User: The target is an IS200-like transposase from Eubacteriales, possibly just one domain of it: MKIRRERHRVWSLSYHAVFVVKYRKPCITDEIADFLLDEMRHLLEGWGGELIEGKADRDHLHLLFSLPPDKELARYIGLMKQVSARQVRKKYKEQLKEYLWGDSFWTDGYYLGSTGGANLEVIEEYIKKQGQPKRKYVRKSELS

The starting design is a 73-residue minibinder: DERVERYHRQAMAVVRRAADPDATLQDLEEGEEEIRRLYWEFAAVATPDQDEGLQMILAARTFLIALIAKRRQ

Co-folded model of the target and the binder:
Amino acid sequence: MKIRRERHRVWSLSYHAVFVVKYRKPCITDEIADFLLDEMRHLLEGWGGELIEGKADRDHLHLLFSLPPDKELARYIGLMKQVSARQVRKKYKEQLKEYLWGDSFWTDGYYLGSTGGANLEVIEEYIKKQGQPKRKYVRKSELS
Amino acid sequence: DERVERYHRQAMAVVRRAADPDATLQDLEEGEEEIRRLYWEFAAVATPDQDEGLQMILAARTFLIALIAKRRQ
């Protein structure tokens, strides 16, 4: 007897991403933060995932979230950025004109890490790598 | 510049304390806020060529956020 359908939620992969506003513009107000986090929650739920925790600061957004194992992470990160950028610019057009031009909102890249468990040496090496030039999407296929 | 290295050392010290099995949830929460303060302090004086240094601080903070979320589970 398989019980996998009851356990597949337990097997969802957890990720932590940081999206940074283009040029580090400090345009995320409390209202925009709530809007962005609501958008992320709705998208993730529609894909069978969950926003576990979201924290905003004035120029970036920390997201701890899960996706089912059959969802390719890099693709859904791209959708999260693309959809949220379109919606936030649509709703807050007047406010954002002071900070941004064109159609962009997020930088091209993102930070991605897995939750917990790694030993200190692995974590230190990972963090040190963040101070070096890095290729975009270096983590997208390898984490999903 | 020694300033970039100082911020990185301070952020890494927080990460090391958070990895201690004896760290409490409050220790982790205080550590996350300390890294957030380091980020904005560095961001206030960083030049454009120091963006990668700021990215290291964000990576350190994301480690703390993830660890806190796991502890609250």
């Amino acid at each position: 007897m398989k019980i996998r359908r009851e356990r597949h939620r337990v097997w969802s992969l957890s990720y932590h991403a940081v999206f940074v506003v283009k040029y580090r513009k400090p345009c995320i107000t409390d209202e925009i933060a709530d809007f962005l986090l609501d958008e992320m929650r709705h998208l993730l739920e529609g894909w069978g995932g969950e926003l576990i925790e979201g924290k905003a600061d004035r120029d970036h957004l920390h997201l701890l979230f899960s996706l089912p194992p059959d969802k390719e992470l890099a693709r859904y990160i791209g959708l999260m950025k693309q959809v949220s950028a379109r919606q936030v610019r649509k709703k807050y057009k007047e406010q954002l004109k002071e900070y941004l031009w064109g159609d962009s909102f997020w930088t091209d890249g993102y930070y991605l890490g897995s939750t917990g468990g790694a030993n200190l040496e692995v974590i230190e090496e990972y963090i040190k790598k963040q101070g070096q030039p890095k290729r975009k999407y270096v983590r997208k296929s390898e984490l999903s | 510049d020694e300033r970039v290295e100082r911020y990185h050392r301070q952020a890494m010290a927080v990460v090391r304390r958070a990895a201690d099995p004896d760290a409490t949830l409050q220790d982790l929460e205080e550590g996350e806020e300390e890294i957030r303060r380091l980020y904005w302090e560095f961001a206030a004086v960083a030049t454009p060529d120091q963006d990668e240094g700021l990215q290291m601080i964000l990576a350190a903070r994301t480690f703390l956020i993830a660890l806190i979320a796991k502890r609250r589970q």

Where does it sit?

Reply: Binder helix 3 lies across target strands carrying His16, His62 and Tyr111. Helix 1 meets the target helix running from Leu120 to Ile127, while helix 2 faces the target's charged stretch from Lys55 to Asp59. Every structure and binding effect here is computed, with nothing measured.

User: The first round pairs M12Q with E32V. Binder Met12 rests on target Glu124 and Ile127, and binder Glu32 forms a salt bridge with target Lys55. Does the pair improve recognition?

Reply: No, predicted recognition worsens sharply, and no reliable pose emerges. Losing either a greasy contact or a charge pair could be responsible. The starting design stays.

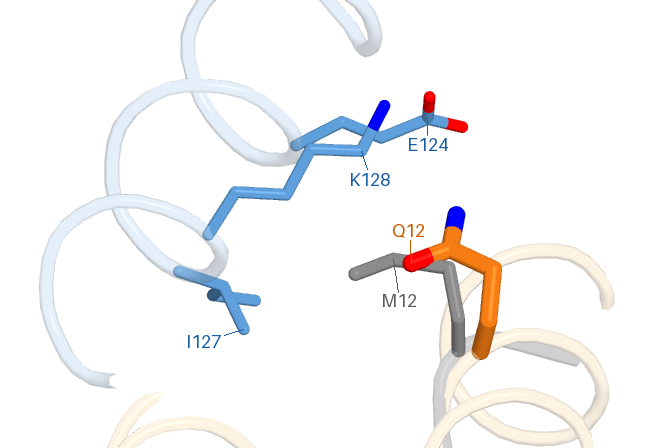
M12Q laid onto the earlier pose near target Glu124, Ile127 and Lys128, with the old side chain gray, the new one orange and target residues blue. These views use one predicted model apiece and draw its polar contacts as dashes; the text goes by what most predictions agree on, which may be fewer bonds.

User: Next, E32L changes that same salt-bridge partner, and E52K replaces a binder glutamate lying against target Pro133. Is this an improvement over the best design so far?

Reply: No, it's a large predicted step backward, with the binder's placement uncertain. Both substitutions remove a negative charge, but their effects can't be separated.

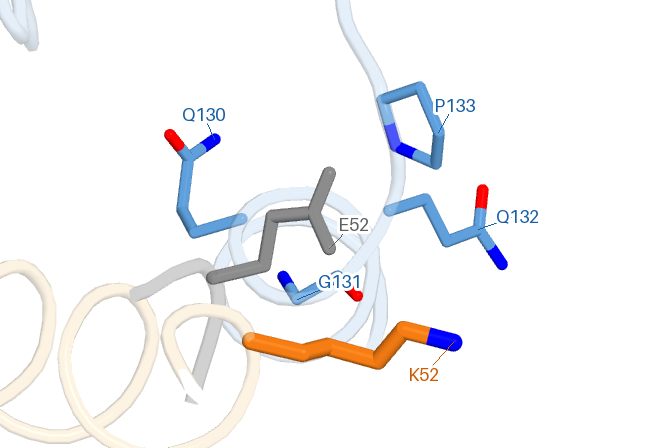
E52K laid onto the earlier pose near target Gln130 to Pro133.

User: Binder Thr62 touches target His16 and Tyr111, with a backbone hydrogen bond to His16. Quick check on T62Q: gain, loss or wash?

Reply: A heavy predicted loss, without a dependable pose. Glutamine is longer than threonine and may not fit where the helix presses against the strands.

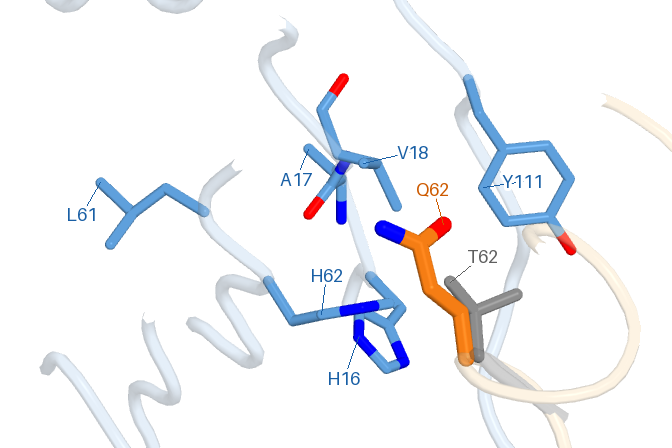
T62Q laid onto the earlier pose near target His16, Val18, His62 and Tyr111.

User: Does T62Y, at that same contact with target His16 and Tyr111, strengthen or weaken the complex?

Reply: It is predicted to weaken it greatly, and the pose is again unresolved. Two larger side chains faring badly suggests that space is tight, so threonine stays.

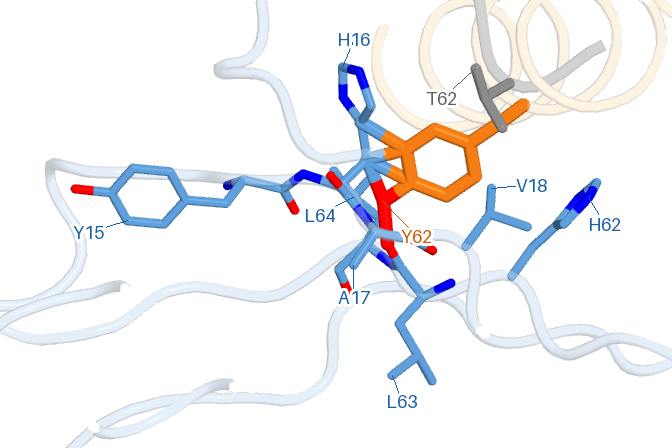
T62Y near target His16, Val18, His62 and Leu64.

User: Binder Ile65 sits against target His16, Lys55 and His62. Rate I65V: helps, hurts or neutral?

Reply: It hurts predicted binding. Valine gives up those contacts and only grazes target Glu53. Being one carbon shorter, it probably can't reach the surface that isoleucine covers.

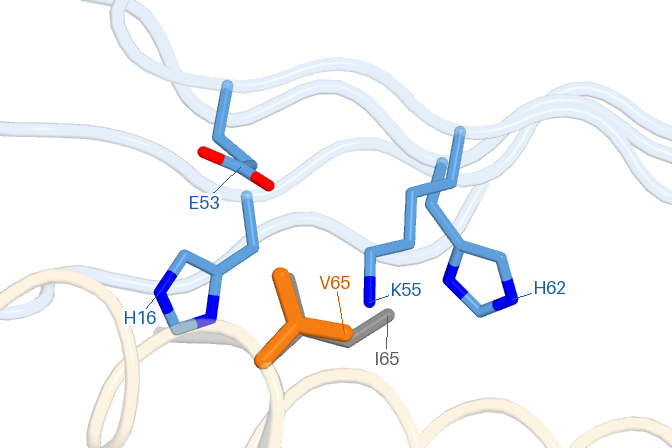
I65V near target His16, Glu53, Lys55 and His62.

User: Binder Ala66 just brushes target His16 and Thr115. Does A66E improve recognition?

Reply: No, predicted recognition is essentially unaffected. Glutamate settles against target His16, Thr115 and Ala118, but the extra contact may only offset the cost of partly shielding a charge from water. It isn't carried forward.

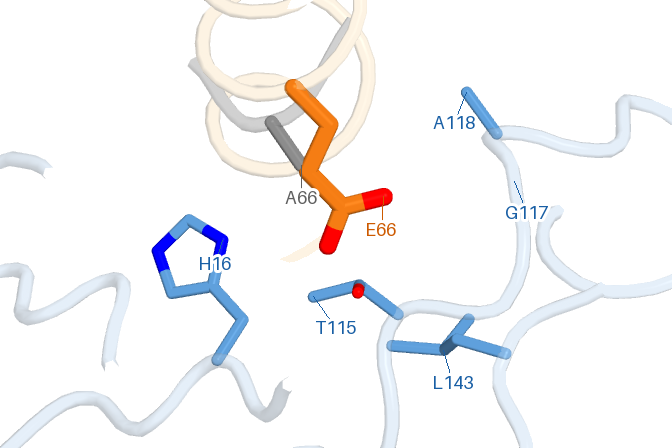
A66E near target His16, Thr115 and Ala118.

User: Binder Arg36 forms a salt bridge with target Asp57. Is R36H an improvement over the best design so far?

Reply: No, it's a predicted step backward. Histidine still touches Asp57 and hydrogen-bonds to it, but the salt bridge is gone, and nearby contacts rearrange. A mostly neutral ring is probably a poorer partner for aspartate than a positive arginine.

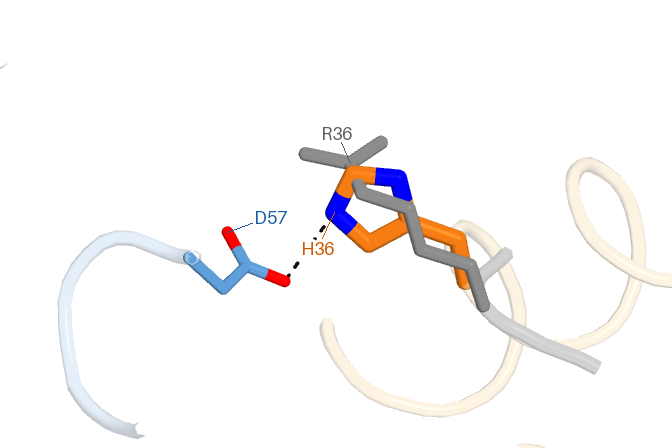
R36H beside target Asp57.

User: Now E32M alone, replacing the binder's salt-bridge partner for target Lys55. Gain, loss or wash?

Reply: A large predicted loss. Methionine hardly reaches Lys55, and binder Ile65 loses touch with that lysine too. Methionine has similar length but no charge, which suggests the charge matters. That may also have contributed in the two paired rounds that changed binder Glu32.

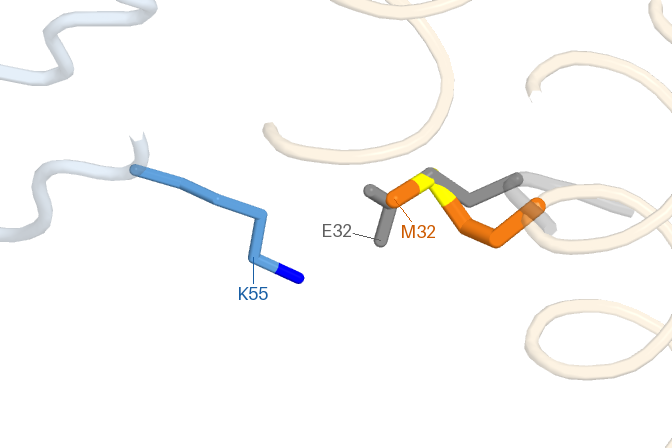
E32M beside target Lys55.

User: Binder Trp40 covers target Asp57, Arg58 and Asp59, and hydrogen-bonds to Asp57. Does W40A strengthen or weaken the complex?

Reply: It weakens the modelled complex severely, leaving no trustworthy pose. Alanine removes both the broad ring and the hydrogen bond, and either might matter.

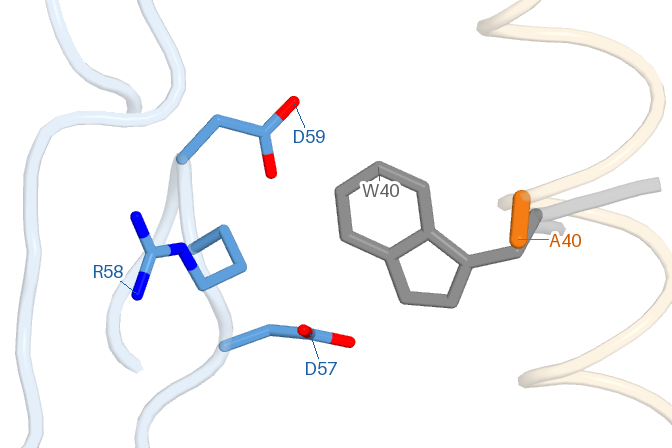
W40A near target Asp57, Arg58 and Asp59.

User: Then rate W40F, at the same contact with target Asp57 to Asp59: helps, hurts or neutral?

Reply: Neutral, by prediction. Phenylalanine lies against target Asp57, Arg58 and His60 without the hydrogen bond, and some other contacts reshuffle. Together with the alanine result, this suggests that aromatic bulk matters more than that bond. Tryptophan stays.

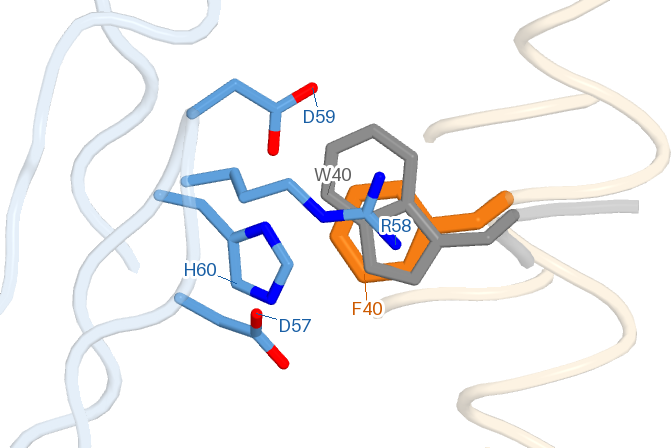
W40F near target Asp57, Arg58, Asp59 and His60.

User: This round combines G53S and M56Q. Binder Gly53 has no consistent target contact, and binder Met56 leans on target Ile127. Does the pair improve recognition?

Reply: Yes, predicted recognition improves, making this the best design so far. Binder Gln56 hydrogen-bonds to the backbone of target Tyr126 and touches Tyr126, Ile127 and Gln130. Binder Ser53 skims target Gln130 and Gly131, while binder Leu58 gains contact with target Val18 and His62. The new hydrogen bond could anchor the helix, and replacing flexible glycine could steady it, but neither substitution can be credited alone.

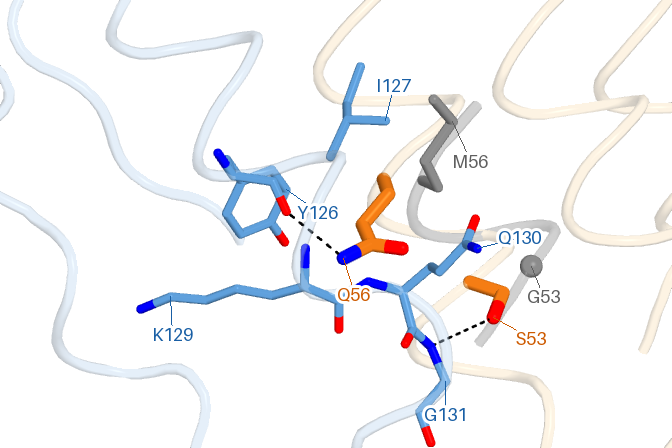
M56Q and G53S near target Tyr126, Ile127, Gln130 and Gly131.

User: In that design, binder Ala66 makes no lasting target contact. Is A66N an improvement?

Reply: No, it's a big predicted step backward. Asparagine touches target Thr115, which doesn't explain the drop. Size alone is an unlikely cause, since glutamate was tolerated in the earlier design. Asparagine's poorer suitability for helices is one possibility.

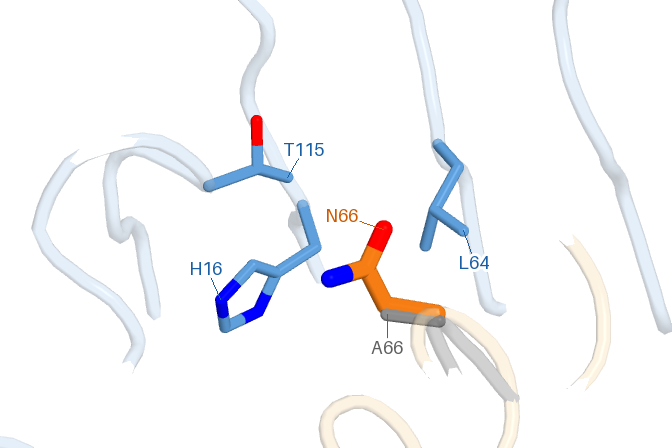
A66N near target His16, Leu64 and Thr115.

User: Binder Arg61 forms a salt bridge with target Asp57, hydrogen-bonds to target His60 and touches target His62, though it also sits near the like-charged target Lys55. R61A: gain, loss or wash?

Reply: A major predicted loss, with no convincing pose. Arginine's several contacts apparently outweigh any repulsion from the lysine.

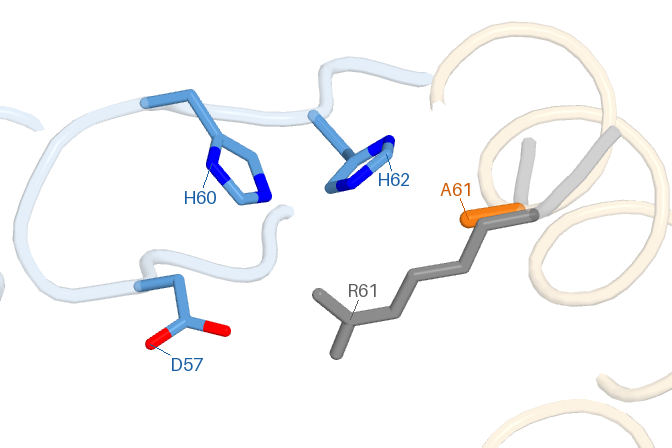
R61A laid onto the earlier pose near target Asp57, His60 and His62.

User: Binder Ala60 makes only glancing contact with target Ile123 and Ile127. Does A60E strengthen or weaken the complex?

Reply: It is predicted to weaken it greatly. Glutamate hydrogen-bonds to target Tyr126, but the binder shifts. Binder Arg16 loses its salt bridge with target Glu124, and binder Gln56 no longer rests on target Tyr126 and Gln130. A longer, charged side chain probably can't settle beside those isoleucines without displacing its neighbours.

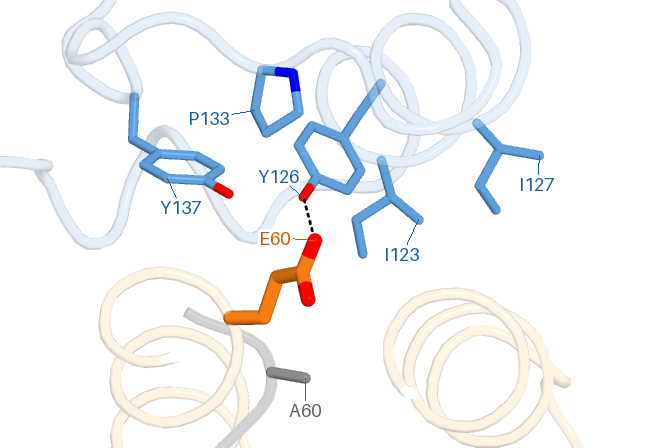
A60E near target Ile123, Tyr126 and Ile127.

User: Binder Leu54 lies against target Arg24. Rate L54R: helps, hurts or neutral?

Reply: It hurts badly in the prediction. The new arginine still touches Arg24, bringing two positive charges together. The pose moves, and binder Ala59 comes away from target Tyr111. Repulsion is the likely cause.

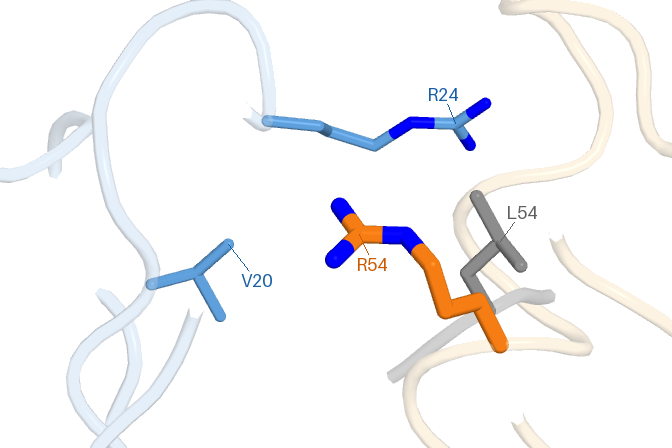
L54R near target Val20 and Arg24.

User: Binder Ala19 now touches target Leu120. Does A19L improve recognition?

Reply: No, predicted recognition worsens. Leucine reaches both Leu120 and Ile123 of the target, but binder Gln56 and Ala59 lose packing against target Tyr126, and Ala59 also leaves target Tyr111. The added bulk may prop helix 3 away from the surface.

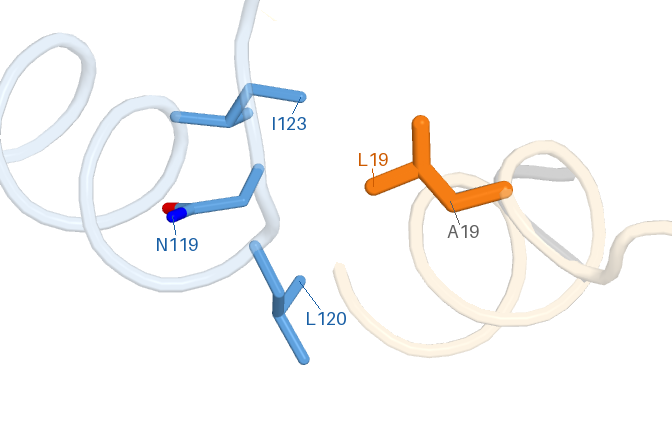
A19L near target Asn119, Leu120 and Ile123.

User: Next are L54F and A66R together. Binder Leu54 contacts target Arg24, while binder Ala66 has no regular partner. Is this an improvement over the best design so far?

Reply: No, it's a large predicted step backward, and the binder can't be placed reliably. Either bigger side chain might crowd the interface, but this round can't tell which.

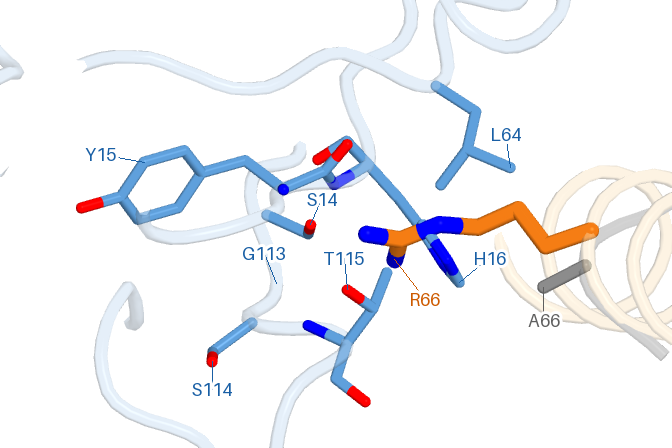
A66R laid onto the earlier pose near target His16, Leu64 and Thr115.

User: Binder Gln55 only lightly touches target Val20, Tyr110's neighbour Tyr111, and Tyr126. Q55M: gain, loss or wash?

Reply: A predicted gain, so it joins G53S and M56Q in the best design so far. Methionine nestles against target Val18, Val20, Tyr110 and Tyr111. Its flexible, nonpolar side chain likely suits that patch of valines and aromatic rings better than a polar amide does.

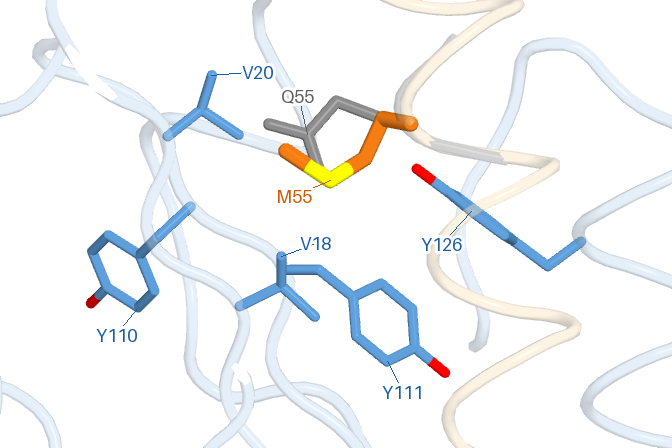
Q55M near target Val18, Val20, Tyr110 and Tyr111.

User: Binder Thr62 still rests on target His16 and Tyr111. Does T62S strengthen or weaken the complex?

Reply: It is predicted to strengthen it, and is kept. Serine touches and hydrogen-bonds to His16, though the Tyr111 contact goes. Dropping a methyl group may ease crowding and let the hydroxyl orient better, which fits the poor results for glutamine and tyrosine.

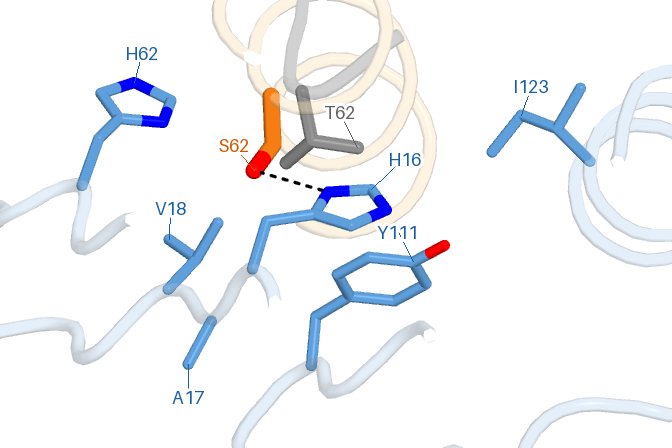
T62S near target His16, Val18, His62 and Tyr111.

User: Which design is best overall?

Reply: The one carrying G53S, Q55M, M56Q and T62S. It is predicted to bind far better than the starting design, with a confidently modelled interface: DERVERYHRQAMAVVRRAADPDATLQDLEEGEEEIRRLYWEFAAVATPDQDESLMQILAARSFLIALIAKRRQ

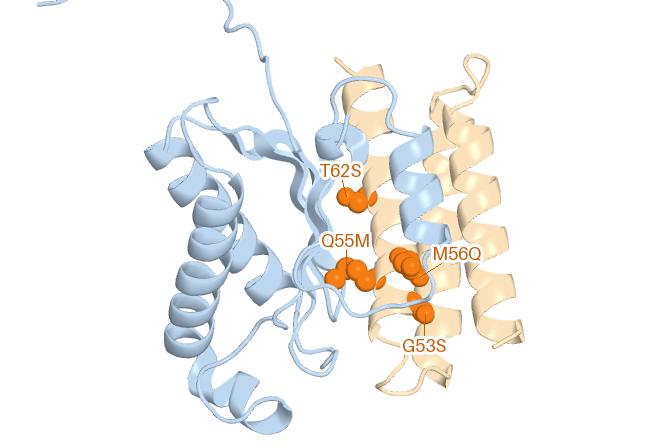
The whole final complex, with the target pale blue, the binder pale orange and side chains that differ from the start as orange spheres.

User: What does this target want from a binder?

Reply: The predictions favor a close-fitting helix 3 with complementary charges beside it. On the binder, that means methionine at 55 for the target's Val18, Val20, Tyr110 and Tyr111 patch, small serine at 62 for target His16, and isoleucine rather than valine at 65. Ser53 and Gln56 are favored as a pair, with the glutamine reaching the backbone of target Tyr126.

They also favor keeping binder Glu32 opposite target Lys55, binder Arg36 and Arg61 opposite target Asp57, and an aromatic ring at binder position 40 over the target's Arg58 loop.

The things to avoid, by the same predictions, are bulky side chains at binder positions 19 and 62, glutamate at 60, asparagine at 66, and a positive charge at 54 next to target Arg24. An added contact can be a poor trade when others are lost with it.